# Mutating a minibinder against a MarR family regulator

The target is a MarR family EPS-associated transcriptional regulator from Betaproteobacteria.

Target sequence: MTPEEQASFRLLRAVQQHPEYSQRELAQAVGLSLGRTNYVLRALIEKGWVKIDRFMQSTEKVNKTAYILTPTGLHHRLMLTRNYINRKKQEYAALESELAVLLAEEGEGARSKPVTGFGGPTQQ

Starting binder sequence: SISKYLKYFFILKRGMSPDELAIYFKLLIDEYADEYGLSDKEREMLKKIPEEVVKLSEEEILKNPKLKEKIEKIFKFSMEQ

Predicted starting complex, target first:
């Protein structure tokens, strides 16, 4: 993932998890500057992956802005998550296979020579 | 009181067409079904929920405890990933 793709992924996830967060709160949650967060959010909105919605905050009776994922944005967030998990599973499987080979080689050396099989006597 | 998961569903419902919301919800159901290894039959049963709820008002949903629970379950899973 490029740094921009990583920032986009983290913001898409944060927007879905915290629909009530301001840009400042989103920036804090994903570990980005407010300026970079604004830039990435504008790009996601331009792509049609995020949209802005207004709602009434009942406790203060003030209109608030929510950042929400569109279906397209959710699809991309889920696709990125799946691809990342699949890559990690492949890396883990490869590591598991390497470890199994090394452990078998160590066990083979520790258990002395293999017992030769029985060649059945040829009987006529 | 209304859970944060149901509040988010209502925010989406106000900001999306019924068709968009159904698609969004079905995507979440597919993630849920994949995570918990649900059968194709179970997955299709769950996907009937979005088809129903997008046609209902918020008041109608609030008066249906079983439907509320189903919405909250899927959205809680999604929002806590």
């Amino acid at each position: 993932m490029t740094p921009e793709e990583q920032a986009s992924f983290r913001l898409l996830r944060a927007v879905q998890q915290h629909p009530e967060y301001s840009q400042r709160e989103l920036a804090q949650a994903v570990g980005l500057s407010l300026g970079r967060t604004n830039y990435v959010l504008r790009a996601l909105i331009e792509k049609g992956w995020v949209k802005i919605d207004r709602f009434m905050q009942s406790t203060e009776k003030v209109n608030k802005t929510a950042y929400i994922l569109t279906p397209t944005g959710l699809h991309h967030r889920l696709m990125l998550t799946r691809n990342y998990i699949n890559r990690k599973k492949q890396e883990y499987a490869a590591l598991e296979s390497e470890l199994a080979v090394l452990l078998a080689e160590e066990g083979e050396g520790a258990r002395s020579k293999p017992v030769t099989g029985f060649g059945g006597p040829t009987q006529q | 009181s209304i859970s944060k998961y149901l509040k988010y569903f209502f925010i989406l419902k106000r900001g999306m067409s019924p068709d968009e919301l159904a698609i969004y919800f079905k995507l979440l159901i597919d993630e849920y079904a994949d995570e918990y290894g649900l059968s194709d039959k179970e997955r299709e049963m769950l996907k009937k929920i979005p088809e129903e709820v997008v046609k209902l008002s918020e008041e109608e949903i609030l008066k249906n405890p079983k439907l509320k629970e189903k919405i909250e379950k899927i959205f809680k899973f999604s929002m806590e990933q």

All structures and binding outcomes here are computed predictions, not laboratory measurements.

## I23A and L27I

In the binder's second helix, Ile23 only grazes the target's Pro71, while Leu27 rests against the target's Leu74 and His75. Against the baseline (the best design so far, here the starting binder), predicted binding favors the variant, and both mutations are kept.

Ala23 now packs on Pro71, and Ile27 spans Pro71 and Leu74. Elsewhere, binder Ile11 reaches target Pro19, and binder Glu20 forms a salt bridge with target Lys51. The pair may seat the helix more snugly, though neither mutation can be credited alone.

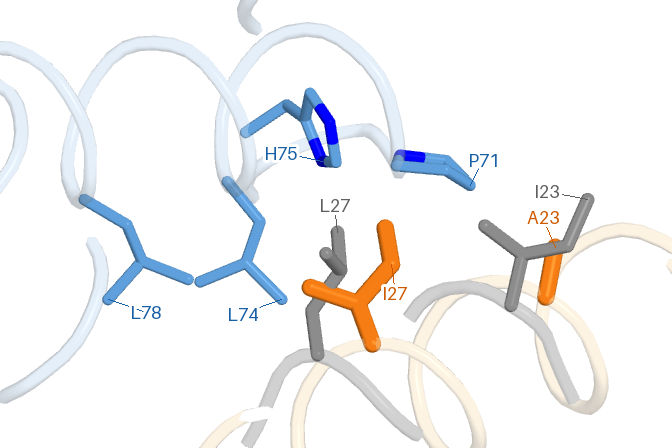
I23A and L27I near target Pro71, Leu74 and His75, with old side chains gray, new ones orange and target residues blue. The close-ups each come from a single predicted structure, whose polar contacts are dashed; the text counts only contacts that most of the models share.

## L12W and A23F

Leu12, in the binder's first helix, touches target Ile68, and Ala23 sits on target Pro71. In silico, making both aromatic should lower affinity, so the baseline stays.

The variant has no reliable docked structure. Either large ring could crowd a spot that suits a smaller side chain.

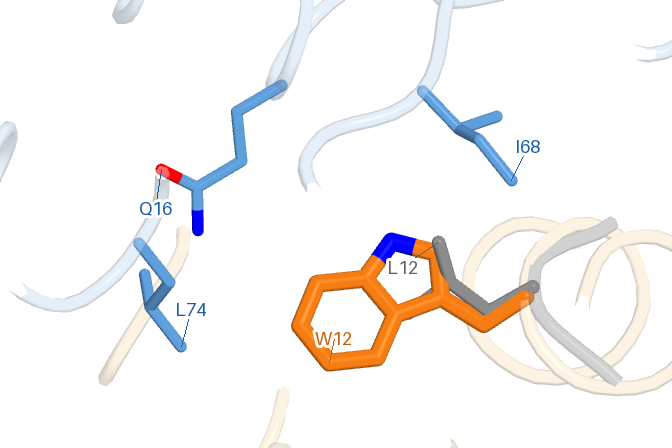
L12W, overlaid on the baseline's pose, near target Gln16, Ile68 and Leu74.

## I11F

Ile11, also in the first helix, leans on the target's loop residue Pro19. Phenylalanine here brings a large predicted regression and is dropped.

The complex cannot be modelled with confidence. Both side chains are hydrophobic, so shape is the likelier problem: a broad ring may not fit where a compact, branched group does.

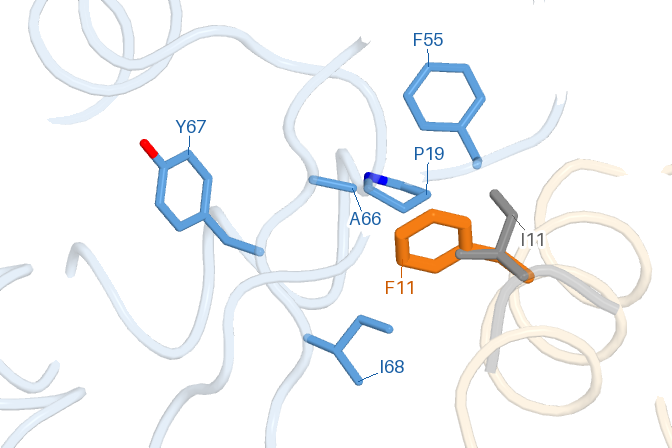
I11F near target Pro19, Phe55 and Ile68.

## Y24I

Tyr24 extends from the binder's second helix across target Leu69, Pro71 and Leu74. With isoleucine in its place, the predicted advantage goes to the baseline.

Ile24 keeps Pro71 and Leu74 but misses Leu69, and binder Ile27 comes away from Pro71. The tyrosine ring probably covers this nonpolar patch in a way the shorter side chain cannot.

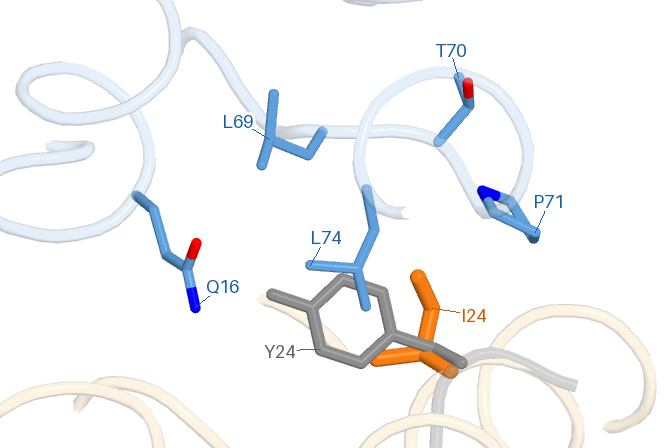
Y24I near target Leu69, Pro71 and Leu74.

## S78V

Ser78, in the binder's fifth helix, hydrogen-bonds to target Gln16. By computation, valine should leave affinity about the same, and serine stays.

Val78 only brushes target Gln16 and Arg77, while binder Met16 gains contact with target Ile68. The tie suggests that the serine's hydrogen bond is dispensable, as exposed ones often are when water can replace them.

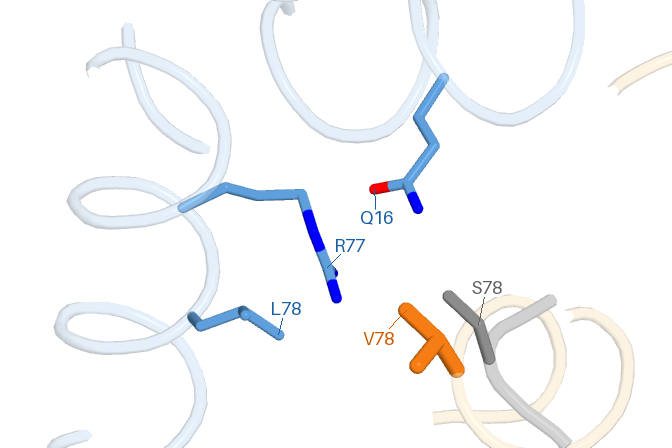
S78V near target Gln16, Arg77 and Leu78.

## E20K

The binder's Glu20, in the second helix, pairs with target Lys51 and lies against target Pro71. Reversing its charge is a predicted step back and is not kept.

No trustworthy binding arrangement emerges. The likely cause is electrostatic, since an attractive pair gives way to neighboring positive charges.

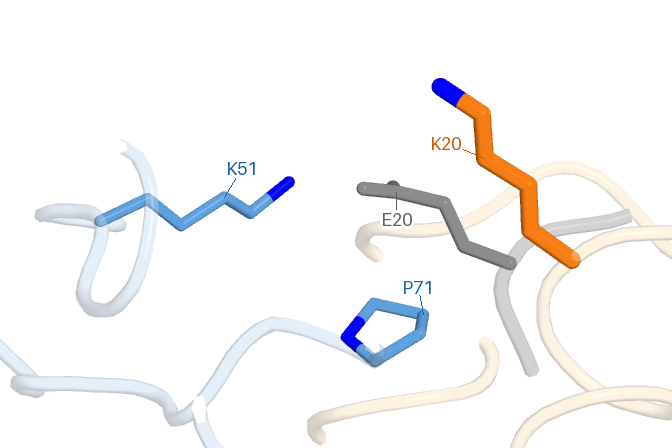
E20K near target Lys51 and Pro71.

## M16L

Met16, in the loop between the binder's first two helices, lies loosely along target Lys51 and the stretch from Ile68 to Pro71. Leucine wins the predicted comparison by a wide margin and joins the baseline.

Leu16 packs on Ile68, and binder Ile11 now does too. Leucine is branched and less flexible than methionine, so it may form a firmer hydrophobic cluster on this target strand.

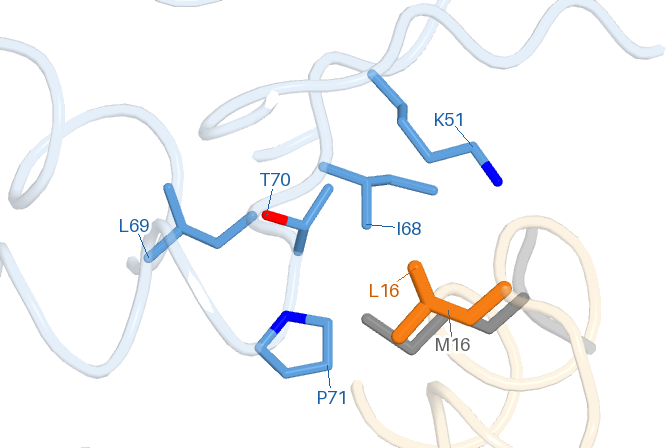
M16L near target Lys51, Ile68 and Pro71.

## I27Y and S78W

Binder Ile27 covers target Pro71 and Leu74, and binder Ser78 hydrogen-bonds to target Gln16. In silico, these two aromatic replacements should sharply lower affinity, and neither is retained.

Tyr27 adds target His75 to its contacts, and Trp78 spreads over target Gln16, Leu74, Arg77 and Leu78. Broader contact need not mean better fit. One or both rings may strain the interface, although the contacts do not show how.

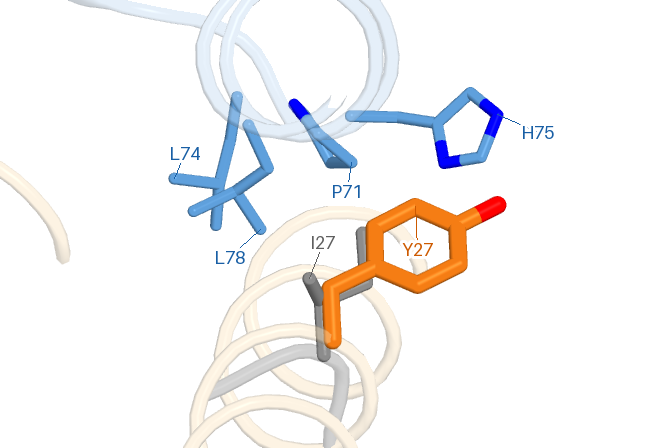
I27Y near target Pro71, Leu74 and His75.

## G15S and I27L

Gly15, at the end of the binder's first helix, makes a backbone hydrogen bond to target Lys51. Its mutation comes with a return to leucine at position 27, where isoleucine touches target Pro71 and Leu74. The result is a large predicted regression, leaving the baseline unchanged.

Ser15 keeps the backbone bond and adds a hydrogen bond to target Asp53, while Leu27 trades Pro71 for His75. Binder Gln81 gains a backbone bond to target Arg13. However, binder Tyr8, Ile11 and Glu20 lose their respective contacts with target Gln16, Pro19 and Lys51. Either mutation could be shifting the binder.

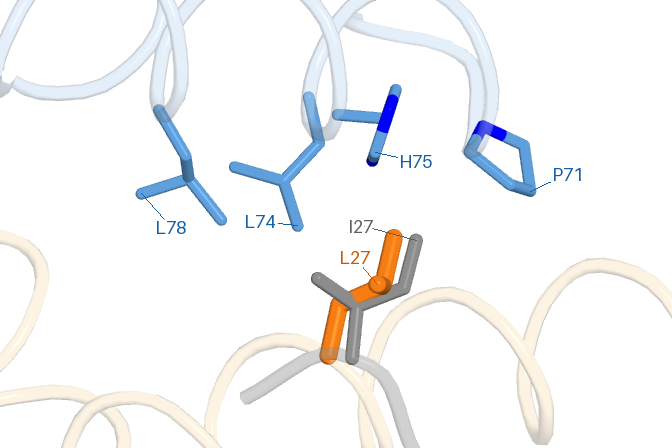
I27L near target Pro71, Leu74 and His75.

## G15K

Here binder Gly15, with its backbone bond to target Lys51, changes alone. Predicted binding strongly favors the baseline, so glycine stays.

Lys15 preserves that bond and touches target Asp53 and Ile68, and binder Tyr24 reaches target Thr70. But binder Arg14 loses its salt bridge to Asp53, while binder Tyr8 and Ile11 leave target Gln16 and Pro19. Glycine may allow a close approach, or a backbone turn, that residues with side chains disfavor.

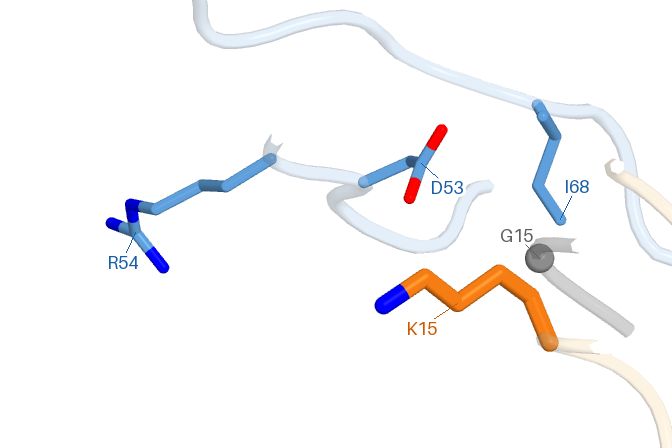
G15K near target Asp53, Arg54 and Ile68.

## S78G

This mutation removes the side chain through which binder Ser78 bonds to target Gln16. In the model it should raise affinity, and it is carried forward.

Gly78 scarcely meets the target, but neighboring Met79 gains a backbone hydrogen bond to target Gln17, and binder Tyr24 adds target Thr70. Valine also gives up the serine's bond yet only ties, so the benefit plausibly comes from the room or flexibility of glycine.

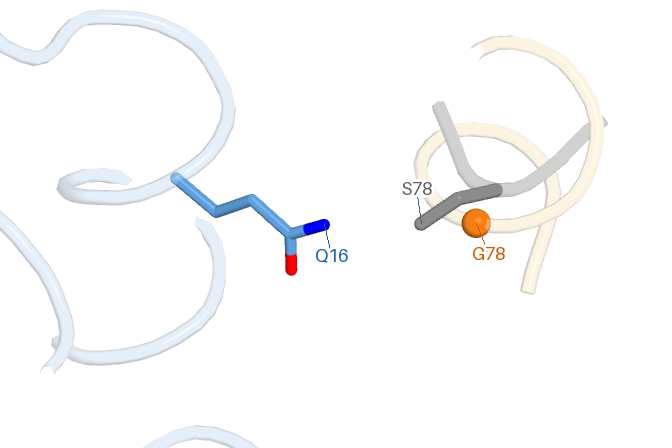
S78G near target Gln16.

## L16E

The binder's loop residue Leu16 rests on target Ile68. Glutamate here is predicted to be a major setback and is discarded.

The variant yields no dependable complex. A carboxylate is costly to strip of water and is probably a poor partner for isoleucine, even with target Lys51 nearby.

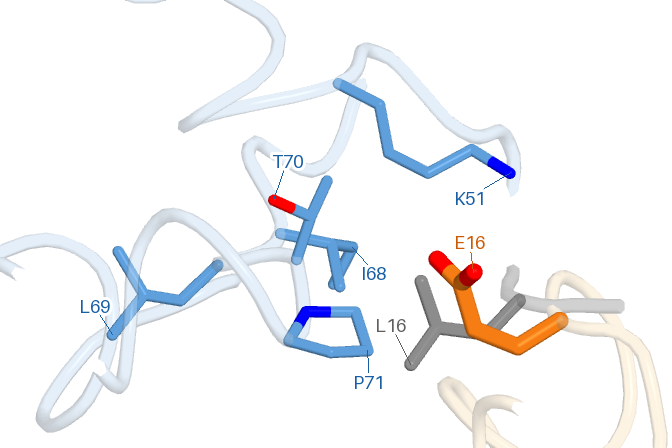
L16E near target Lys51, Ile68 and Pro71.

## Q81Y

Gln81, the binder's last residue, skims target Arg77, Leu78 and Thr81. Tyrosine versus glutamine is a tie in predicted binding, and the baseline stands.

Tyr81 packs on Leu78 and Thr81, and binder Gly78 gains a backbone bond to Arg77, while binder Tyr24 loses target Thr70. Contacts at a potentially mobile chain end may contribute little.

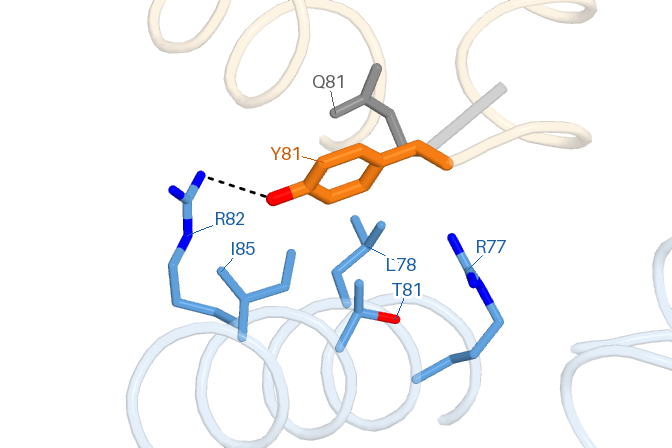
Q81Y near target Arg77, Leu78 and Thr81.

## R14K

Arg14, in the binder's first helix, forms a salt bridge with target Asp53 and lies against target Phe55. In silico, lysine should weaken binding, so arginine is retained.

Lys14 hardly reaches Asp53 and no longer packs on Phe55. Charge alone seems insufficient: arginine's longer side chain and flat guanidinium group can engage a carboxylate and an aromatic ring together.

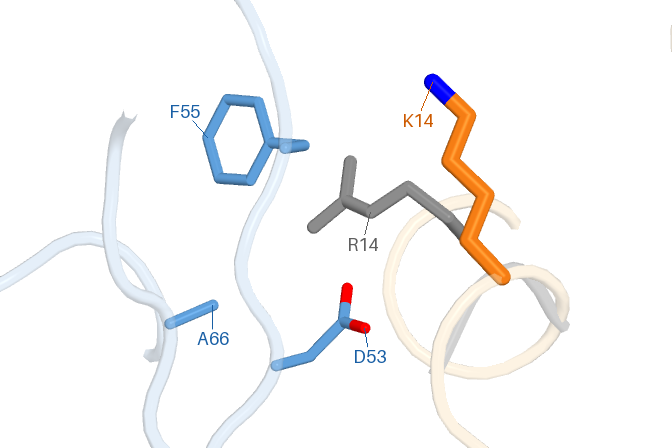
R14K near target Asp53 and Phe55.

## I27M and L28F

In the binder's second helix, Ile27 touches target Pro71 and Leu74, and Leu28 also touches Leu74. The double mutation falls far behind the baseline in predicted binding and is set aside.

Met27 exchanges Leu74 for target His75, while Phe28 stays on Leu74. Binder Tyr24 loses target Thr70 and Pro71, and binder Met79 loses its bond to target Gln17. One or both replacements appear to disturb the packing around Tyr24.

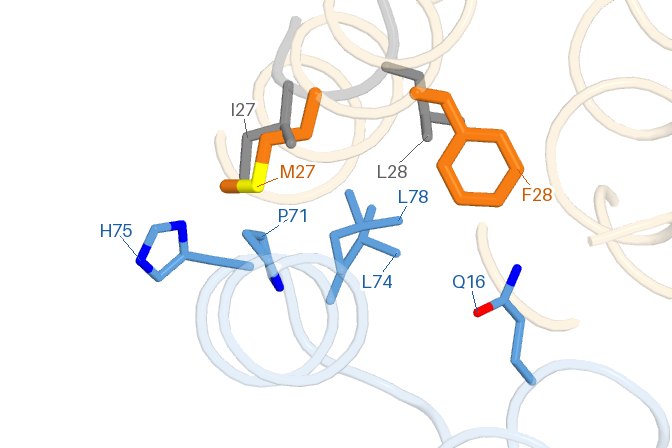
I27M and L28F near target Pro71, Leu74 and His75.

## G15S and L16M

Binder Gly15 bonds through its backbone to target Lys51, and adjacent Leu16 packs on target Ile68. With serine and methionine here, the predicted advantage lies heavily with the baseline, which stays.

Ser15 again bonds to both Lys51 and target Asp53, but binder Arg14 loses its bridge to Asp53, and Met16 makes only glancing contacts. Undoing the favorable M16L could account for much of the loss, so the serine's share is uncertain.

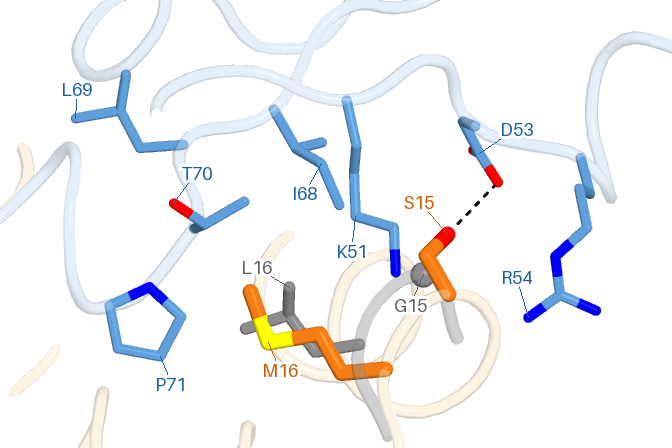
G15S and L16M near target Lys51, Asp53 and Ile68.

## L16M and I27Y

Binder Leu16 contacts target Ile68, while binder Ile27 contacts target Pro71 and Leu74. By computation, changing both should greatly reduce affinity, and neither mutation is kept.

The model cannot place this variant reliably. Methionine is already the predicted weaker choice at position 16, and Tyr27 appears only in paired mutations, so its own cost remains unknown.

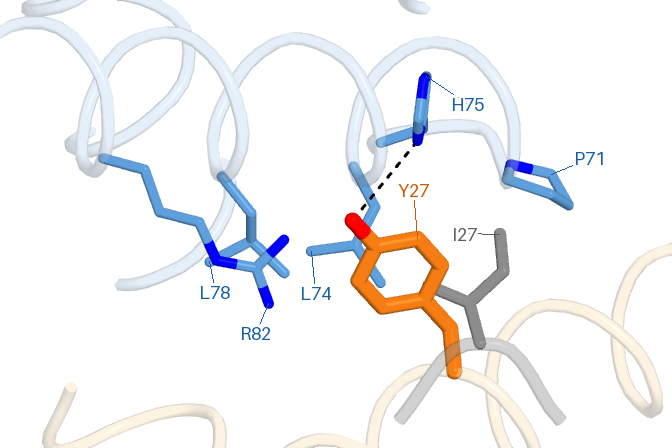
I27Y near target Pro71, Leu74 and His75.

## I11E and G78A

Binder Ile11 packs on the target's Pro19 and Glu20, and binder Gly78 lies lightly beside target Gln16 and Arg77. This variant shows a steep predicted decline and is not adopted.

Its docking is too uncertain to give contacts. Glu11 is the likelier cause, since it puts a negative charge beside the target's own Glu20, but alanine may also undo the benefit of Gly78.

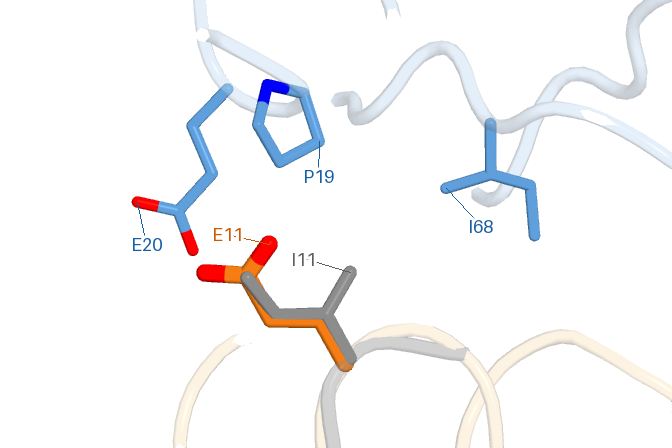
I11E, overlaid on the baseline's pose, near target Pro19, Glu20 and Ile68.

## L28Y

Binder Leu28 rests on target Leu74. Against tyrosine, the baseline has the better predicted binding and is retained.

Tyr28 still touches Leu74, but the contact of binder Tyr24 with target Thr70 and the bond from binder Met79 to target Gln17 disappear. Both also vanish in the variant containing Phe28, which suggests that a ring here displaces its surroundings.

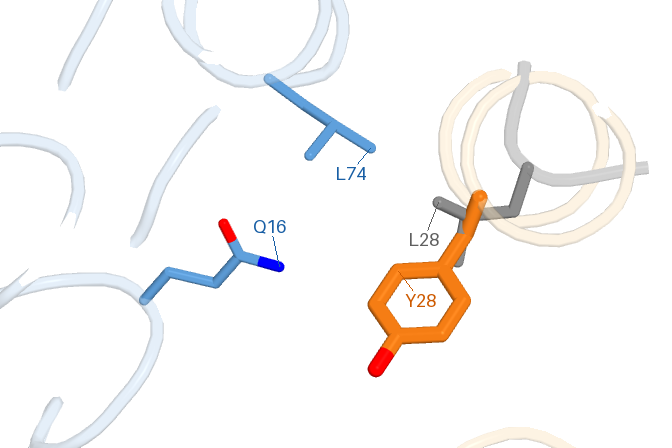
L28Y near target Gln16 and Leu74.

## The final design

The best design carries M16L, I23A, L27I and S78G. It is predicted to bind far better than the starting binder, with a confidently modelled interface.

Final binder sequence: SISKYLKYFFILKRGLSPDELAAYFKILIDEYADEYGLSDKEREMLKKIPEEVVKLSEEEILKNPKLKEKIEKIFKFGMEQ

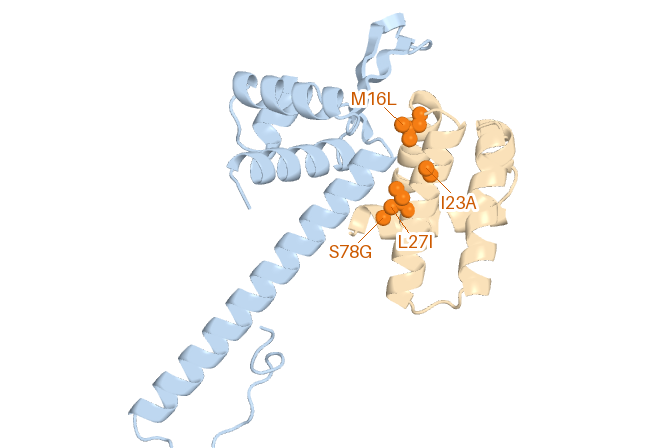
The whole final complex, with the target pale blue, the binder pale orange and side chains that differ from the start as orange spheres.

## What this target wants from a binder

The predictions favor closely fitted hydrophobic side chains over two adjoining target patches. Around target Ile68 and Pro19, the binder uses Tyr8, Ile11, Leu12 and Leu16, with leucine strongly preferred to methionine or glutamate at position 16. Across target Leu69 to Leu74, the predictions favor the long ring of Tyr24, flanked by small Ala23 and branched Ile27 and Leu28.

Charged binder residues border these patches. Arg14 pairs with target Asp53 and is preferred to lysine, and Glu20 should stay acidic opposite target Lys51. Glu31 pairs with target Arg82, though no variant tests it. Glycine is favored at binder positions 15 and 78, where the backbone of Gly15 bonds to Lys51 and that of Met79 to target Gln17.

The predictions argue against charge on the hydrophobic patches and against bulk added merely to make contact. Aromatic replacements at binder positions 11 and 28 are unfavorable alone, those at 12, 23, 27 and 78 occur only in unfavorable pairs, and tyrosine at 81 brings no clear gain.